Reading the interface of a minibinder and a TetR family protein

A tyrosine on one of the target's helices offers a binder both an aromatic ring to lean on and a hydrogen-bonding partner, with arginines close by. The target is a TetR family transcriptional regulator C-terminal domain-containing protein from an unclassified Streptomyces. Every structure and binding outcome here is computed, not measured.

Target sequence: MWGGDRNEENPRAGRRFAPAYIAPVTAFDRLGNVYRRALYNQAHPEPIALYSVLLCEATSTNHPAHDYFAARYTRVLDTVAAQVRDFQEQGLFRSDLDPEAEAAWFTALWDGLQVHALYADSGAIPEQLLRGLDELVADSVPADRRVRALTASP

Starting minibinder, 87 residues: MPELSEEQFDFLQELLAYILEDSDDGFSEEAEAEVREVLPEVDPDAEELTRAQVFAIVIFLDAQRNGQDLDLEAFLRYYQNPSPFRR

This is the structural model for those sequences.
């Protein structure tokens, strides 16, 4: 669900996954990967539907995958928080953010939007994620470099 | 011994990209071999696995890669006996 697809070197994955690894050159290249990943996930609802059901069922501490999903959430949150810090260091995200709090918020937003999309055939997930990310962008960032401007013409 | 159909392989690839999104090596021959080693443990007599069974394999492999114990048999039994809320 999170992160860019970096699986281009696998012969079988390369035949089916399509996304090429894109080394982060700027923070906006990483934001573009979020948008493209959201479009990909939106087009492939069956894995998302199964993941969403299992994720919710595994909240029960007696579920055999409870500890797995708990640890997975920690890894996802740590990855997103690191990305927030990286954007702050580049001056792209506001310096007053708490990276861990923003990671938790953004992860919750993405999971929730994916559940909504399973019920409503909506193409709004990428736009809503970008709106969420744009709220984190530093006021000093020029309009032509803000998240919405970067991904308005895919 | 079960084999993955082309459609199941495509589904497995989508799951691997989704679950293992941060692998710099991508979907590798090692990941494919790991999946093939687990297939007989899931249902050695099945001609084709269900999509839920394929998903469980991916979760199990991801758990192993992260040093977590996940009892695959218990996980698969959970799919066979869903909670009352999923009936």
């Amino acid at each position: 669900m999170w992160g860019g697809d970096r699986n281009e070197e696998n012969p079988r994955a390369g035949r089916r996954f399509a996304p090429a690894y894109i080394a982060p050159v700027t923070a906006f290249d990483r934001l573009g990967n979020v948008y493209r990943r959201a479009l990909y996930n939106q087009a492939h609802p069956e894995p998302i539907a199964l993941y969403s059901v299992l994720l919710c069922e595994a909240t029960s501490t007696n579920h055999p995958a409870h500890d797995y999903f708990a640890a997975r959430y920690t890894r996802v949150l740590d990855t997103v928080a690191a990305q927030v810090r990286d954007f702050q260091e580049q001056g792209l995200f506001r310096s007053d953010l708490d990276p861990e709090a923003e990671a938790a918020w953004f992860t919750a937003l993405w999971d929730g939007l994916q559940v909504h999309a399973l019920y409503a055939d909506s193409g709004a997930i990428p736009e809503q994620l970008l709106r969420g990310l744009d709220e984190l962008v530093a006021d000093s960032v020029p309009a032509d470099r803000r998240v919405r401007a970067l991904t308005a013409s895919p | 011994m079960p084999e993955l159909s082309e459609e199941q392989f495509d589904f497995l690839q989508e799951l691997l990209a989704y679950i293992l999104e941060d692998s710099d090596d991508g979907f590798s021959e090692e990941a494919e071999a790991e999946v093939r080693e687990v297939l007989p443990e899931v249902d050695p007599d099945a001609e084709e696995l269900t999509r839920a069974q394929v998903f469980a394999i991916v979760i199990f492999l991801d758990a192993q890669r992260n040093g977590q114990d996940l009892d695959l048999e218990a996980f698969l039994r959970y799919y066979q006996n869903p909670s009352p809320f999923r009936r």

That tyrosine is target Y68, which faces the binder's third helix. The binder's first helix lies across target P47 and Y51, and its fourth reaches target H63 and P64. All changes are in the binder, and each variant is built from and compared with the template, the best design so far.

Q: Does F85V weaken the predicted interaction between binder and target?

A: No, the predicted interaction tightens. Binder F85, in a loop, has no lasting contact, while the smaller valine grazes target V53 and E57. Elsewhere, binder F55 gains packing on target F69, and binder Y79 gains hydrogen bonds to target E57 and H63, so the benefit may be indirect. F85V enters the template.

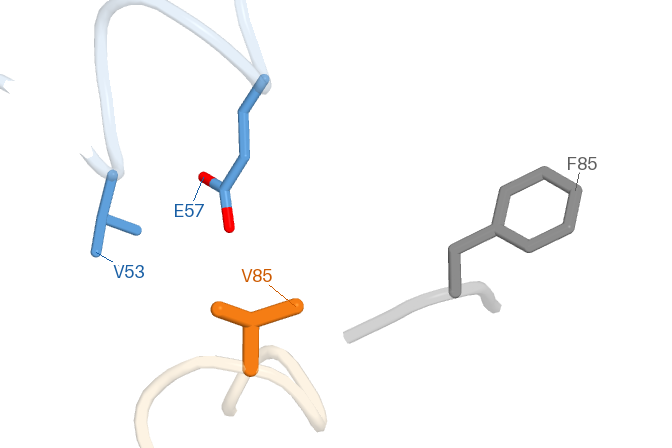
F85V is shown with the old side chain in gray, the new one in orange, and target V53 and E57 in blue. Here and below, any dashes link polar atoms that lie close in one sampled model; a bond that most other predictions lack is treated as absent in the text.

Q: Is predicted binding better after D24E, or not?

A: Not better; about unchanged, so the template stays. Binder D24 pairs with target R6 in the starting design, but this loop residue has no steady partner in the template. Glutamate, longer and equally charged, finds none either.

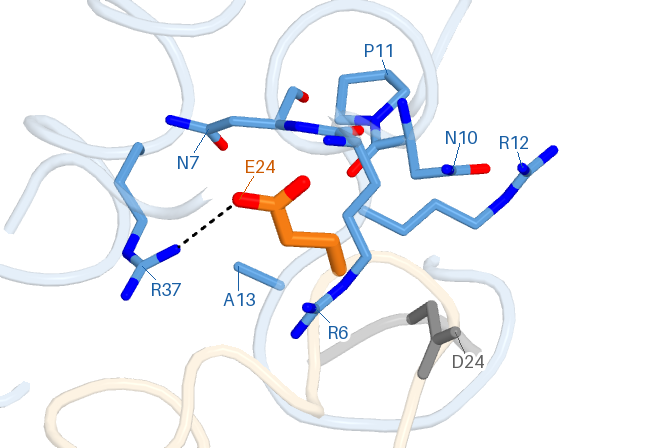
D24E is shown near target R6, N7, R12 and R37.

Q: Are D22E and R65H together likely to strengthen binding?

A: No, they are predicted to be neutral, and neither is kept. Binder loop residue 22 goes from no contact to brushing target Y21, while residue 65, in the third helix, engages nothing before or after. The pose shifts and binder D62 loses its salt bridge to target R72 at no evident cost.

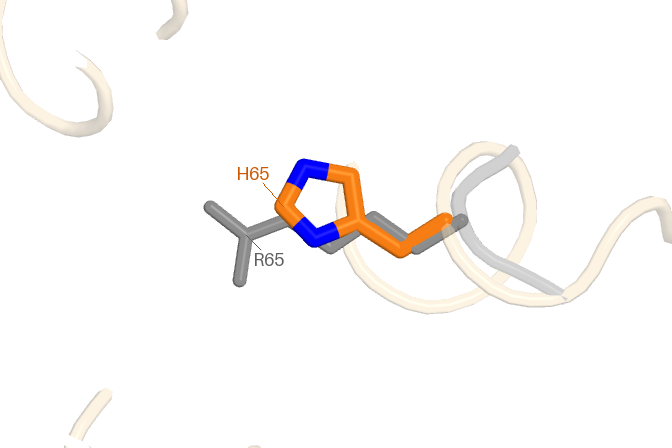
R65H is shown with no target residue near enough to draw.

Q: Do D24N and D25F weaken the modelled interaction?

A: Yes, they weaken it greatly in the model, and both are dropped. Neither loop aspartate holds the target in the template, yet the variant cannot be placed reliably. Removing negative charge and adding an aromatic ring might disturb the loop, but the contacts give no explanation.

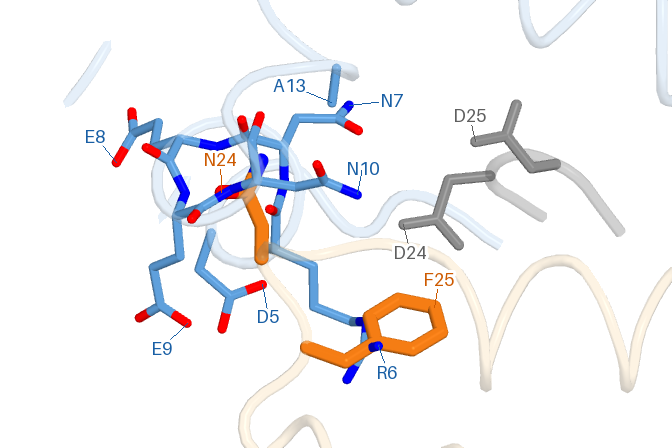
D24N and D25F are laid onto the template's pose near target D5, R6, N7 and E8.

Q: Is computed binding better after E21G, or not?

A: Not better; much the same, and the template stands. Binder E21, well connected in the starting design, only skims target R37 in the template, as does glycine. This loop side chain seems dispensable, as does the salt bridge from binder D62 to target R72, which disappears again.

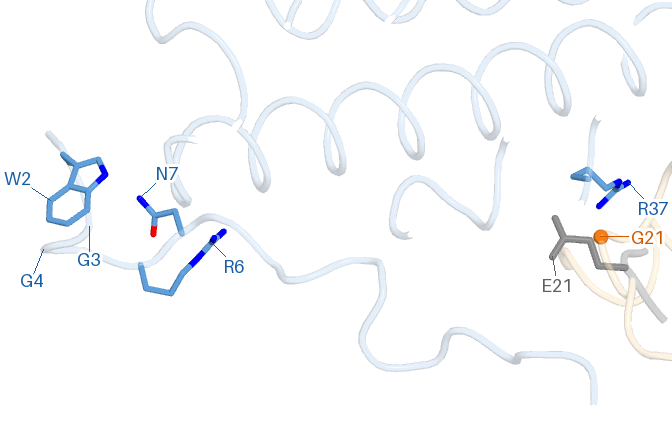
E21G is shown beside target W2, R6 and R37.

Q: Are A17S, G26E and F75L likely to strengthen binding?

A: Yes, stronger binding is predicted, and all three join the template. In the binder's first helix, S17 keeps alanine's backbone hydrogen bond to target R37 but loses packing on target Y40. In the fourth helix, L75 retains target P64 and gives up target H63. Loop residue 26 stays unengaged.

As the pose shifts, binder I59 reaches target F69 and binder A74 meets target P64, while binder D62 and Y79 lose polar links. Better nonpolar packing may outweigh those losses, but no single change can be credited.

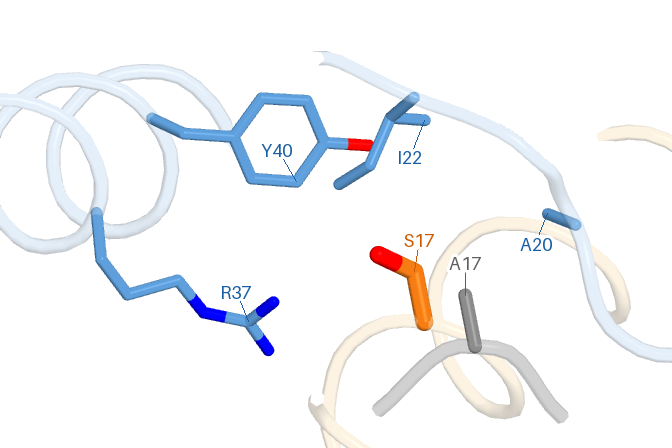
A17S is shown with target A20, I22, R37 and Y40.

Q: Does L12I weaken the predicted interaction?

A: Yes, it does, so leucine stays. Neither side chain touches the target steadily, but the pose moves and binder F55, V85 and R86 lose packing on target Y51, V53 and L54, respectively. Isoleucine branches nearer the backbone and may alter how the first helix sits within the binder.

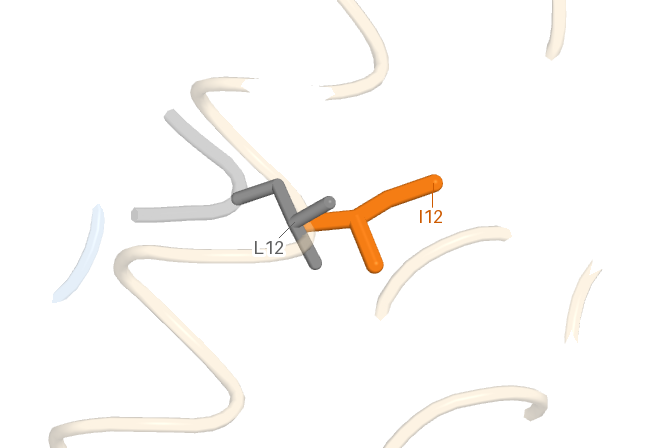
L12I is shown without any target residue in drawing range.

Q: Is predicted binding better after D22V and F55Y, or not?

A: Not. It is worse, and the template stands. Binder residue 22 remains unengaged. In the third helix, Y55 meets target L50, Y51, L54 and F69 just as phenylalanine does, but the pose shifts and binder S17 loses its backbone bond to target R37. A hydroxyl may suit this greasy patch poorly, though its effect is not isolated.

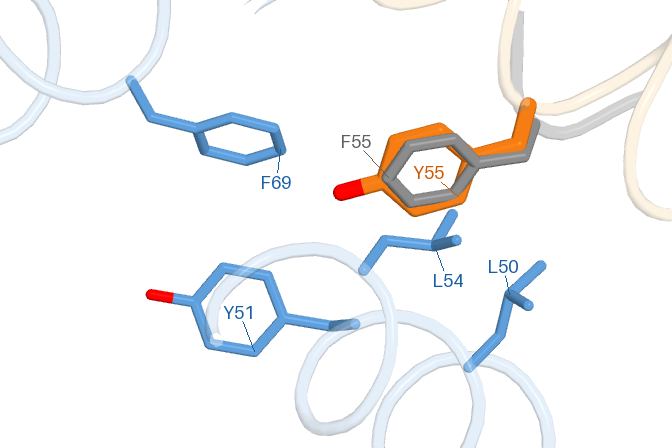
F55Y is shown among target L50, Y51, L54 and F69.

Q: Are D25F, F55L and Q68R likely to strengthen binding?

A: No, they are predicted to weaken it greatly, and none is kept. Binder L55 holds target L50 and L54 but loses the rings of target Y51 and F69. Binder loop residue 68 leaves target Y68 for target A71, bringing positive charge near target R75. Binder F25 finds no partner, and binder R86 loses its salt bridge to target E57. Lost packing and charge repulsion are both plausible causes.

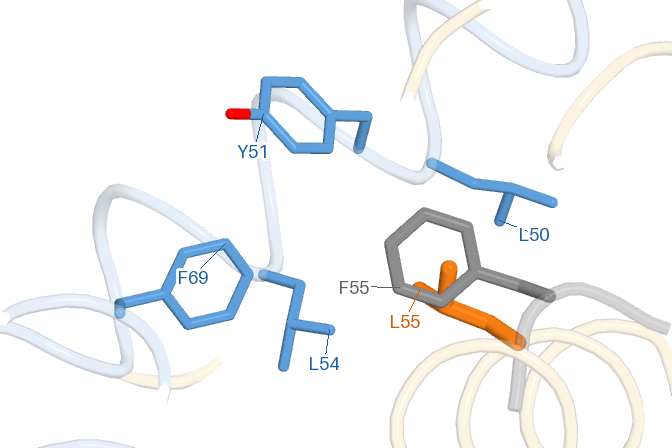
F55L is shown against target L50, Y51, L54 and F69.

Q: Do P2R and Y18I weaken the computed interaction?

A: No, the computed interaction tightens, and both enter the template. Binder Y18, in the first helix, touches target N41, I48 and Y51 and hydrogen-bonds to target Q114. Isoleucine instead nestles against target Y40, P47 and I48, keeping the backbone bond to target R37. Binder loop residue 2 makes no lasting contact either way, so a compact nonpolar fit at 18 is the likelier, though unproven, cause.

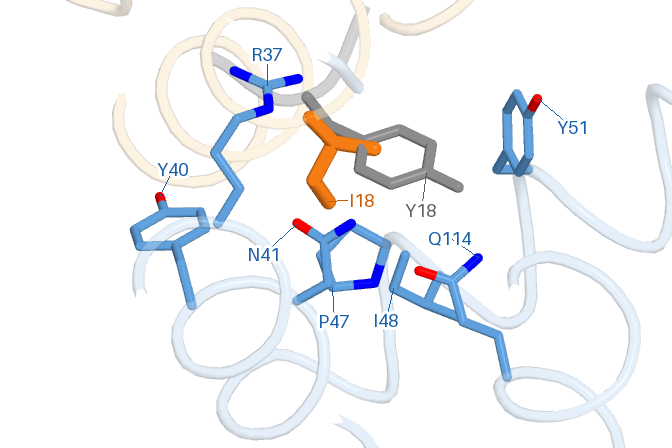
Y18I is shown with target R37, Y40, P47, I48 and Q114.

Q: Is modelled binding better after L15R, N66Y and A74I, or not?

A: Not. It is far worse, and all are dropped. Binder R15 still lies on target P47, but puts a charge where leucine offers nonpolar contact. In the third helix, Y66 stays against target R75 without asparagine's hydrogen bond, while in the fourth, I74 meets target P64 more fully than alanine does. The pose shifts, and binder F11 loses target E46, P47 and L50, suggesting an unseated first helix.

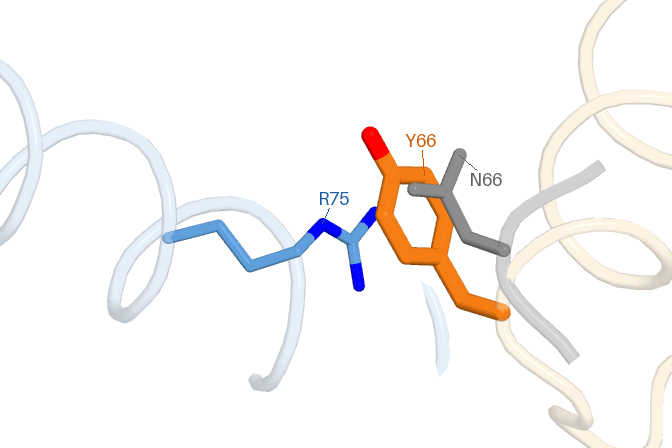
N66Y is shown beside target R75.

Q: Is I59V likely to strengthen binding?

A: No, weaker binding is expected, so isoleucine stays. In the binder's third helix, valine keeps target Y68 and adds target F69, and binder L70 and A74 also gain contacts as the pose shifts. These gains do not explain the decline; perhaps the shorter side chain fills its space less snugly.

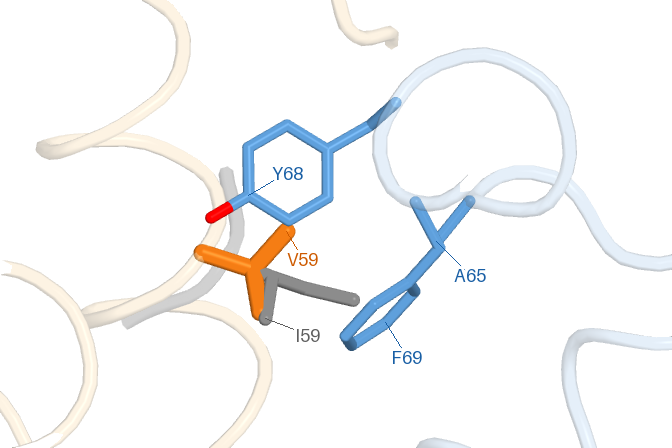
I59V is shown with target A65, Y68 and F69.

Q: Do E14V and F55D weaken the predicted interaction?

A: Yes, severely, and the template stands. There, binder E14 rests on target H44 and P47, and binder F55 on target Y51, L54 and F69. The variant has no trustworthy pose to compare. Burying aspartate in a nonpolar patch is probably costly, though valine in the first helix may contribute too.

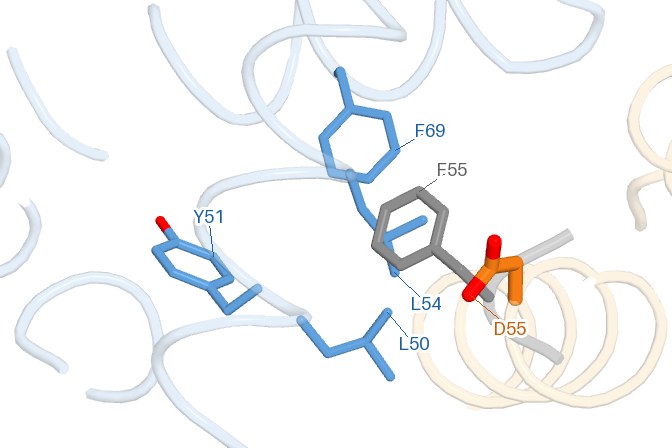
F55D is shown near target L50, Y51, L54 and F69.

Q: Is computed binding better after D22E, I59W and A74I, or not?

A: Not. It is much worse, and none is kept. Binder E22 gains target Y21, binder W59 extends from target Y68 to target L54 and F69, and binder residue 74 still only brushes target P64. Binder F55 loses target F69, so tryptophan may crowd its neighbour. However, A74I also appears in an earlier poor variant and cannot be cleared.

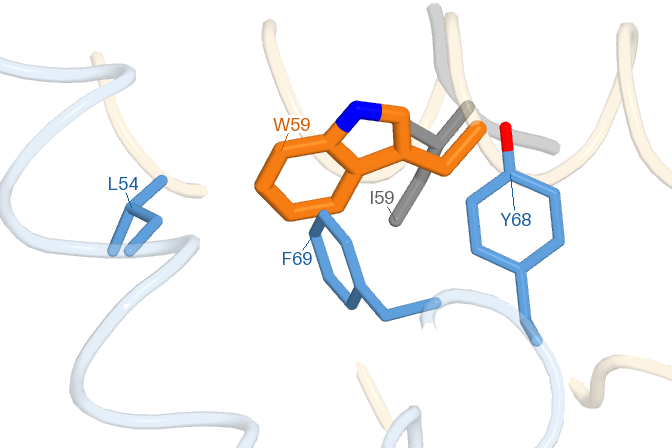
I59W is shown among target L54, Y68 and F69.

Q: Are I19A, F55Y and Q68E likely to strengthen binding?

A: No, far weaker binding is predicted, and the template stays. In the binder's first helix, A19 keeps target Y51 and the backbone bond to target R72 but no longer packs against that arginine. Binder Y55 trades target Y51 and F69 for L50 and V53, while binder residue 68 remains on target Y68. In the shifted pose, binder I18 and L20 lose their backbone bonds to target R37. A smaller residue at 19 and a hydroxyl at 55 may both spoil the fit.

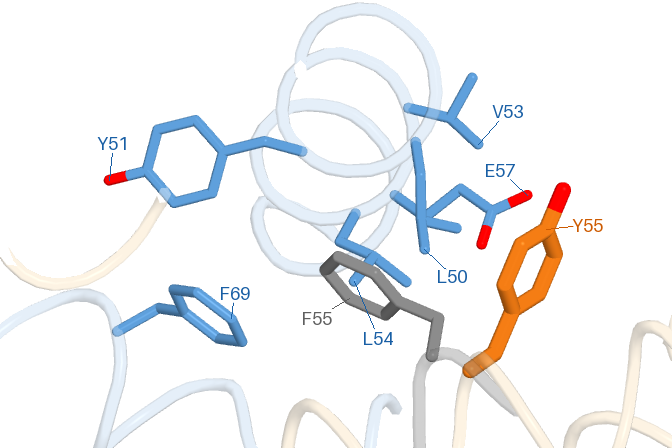
F55Y is shown with target L50, Y51, V53, L54 and F69.

Q: Does Y78R weaken the modelled interaction?

A: No, it is essentially unaffected, and the template keeps tyrosine. Binder Y78, in the fourth helix, lies against target H63 and P64. Arginine gives up the proline but adds a hydrogen bond to the histidine and a salt bridge to target E57. Polar gains seem to balance lost packing.

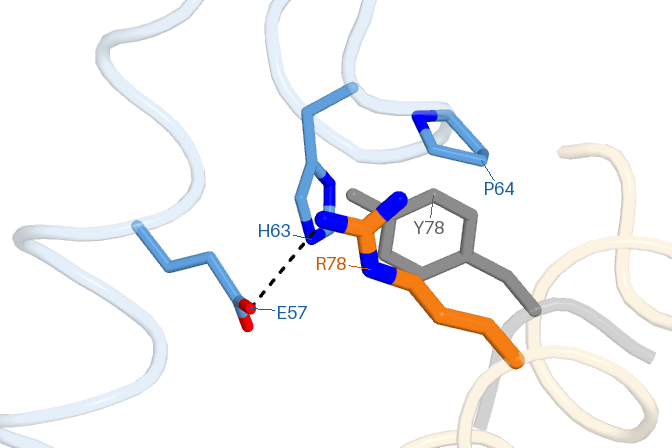
Y78R is shown beside target E57, H63 and P64.

Q: Is predicted binding better after D22N and Y79F, or not?

A: Not better; about level, so neither is kept. Binder residue 22, previously free, just reaches target Y21. In the fourth helix, F79 keeps target L54 but loses tyrosine's packing and hydrogen bond with target H63. Binder N66 also loses its hydrogen bond to target R75, suggesting that neither bond is essential.

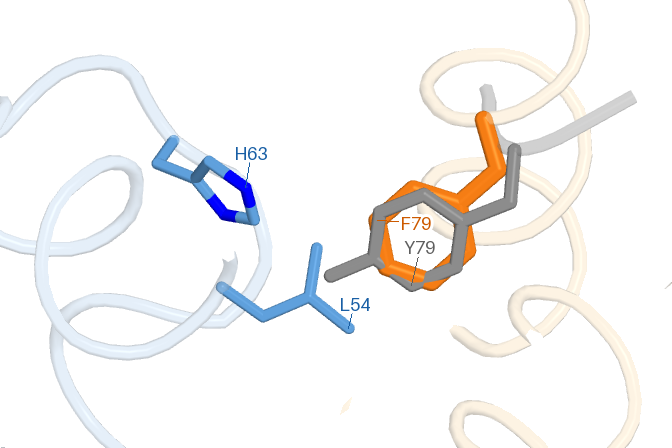
Y79F is shown with target L54 and H63.

The best design carries P2R, A17S, Y18I, G26E, F75L and F85V. It is predicted to bind far better than the start, with a confidently modelled interface.

Final sequence: MRELSEEQFDFLQELLSIILEDSDDEFSEEAEAEVREVLPEVDPDAEELTRAQVFAIVIFLDAQRNGQDLDLEALLRYYQNPSPVRR

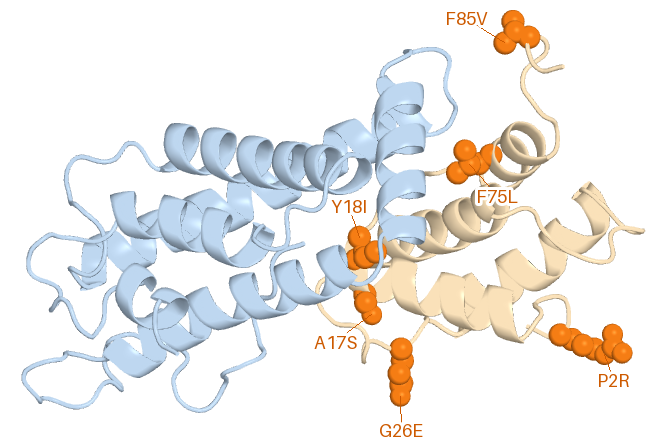
The final complex shows the target in pale blue, the binder in pale orange, and side chains that differ from the start as orange spheres.

The predictions favor a closely fitted nonpolar centre: binder F55 on target Y51, L54 and F69, and binder I59 on target Y68. Every variant replacing either fares worse, although only I59V is tested alone. Along the first helix, they favor nonpolar binder F11, L15, I18 and I19 over the target surface around P47, I48 and Y51, with backbone hydrogen bonds to target R37 and R72.

At the rim, the favored design pairs binder R51 with target E46 and binder D62 with target R75, and sets binder L75 on target P64 and A65. Binder position 78 accepts tyrosine or arginine, and 79 tyrosine or phenylalanine. The predictions argue against isoleucine at binder position 12 and valine at 59. From combined changes, they also caution against a smaller or more polar residue at 55, tryptophan at 59, arginine at 15 or 68, phenylalanine at 25 and isoleucine at 74.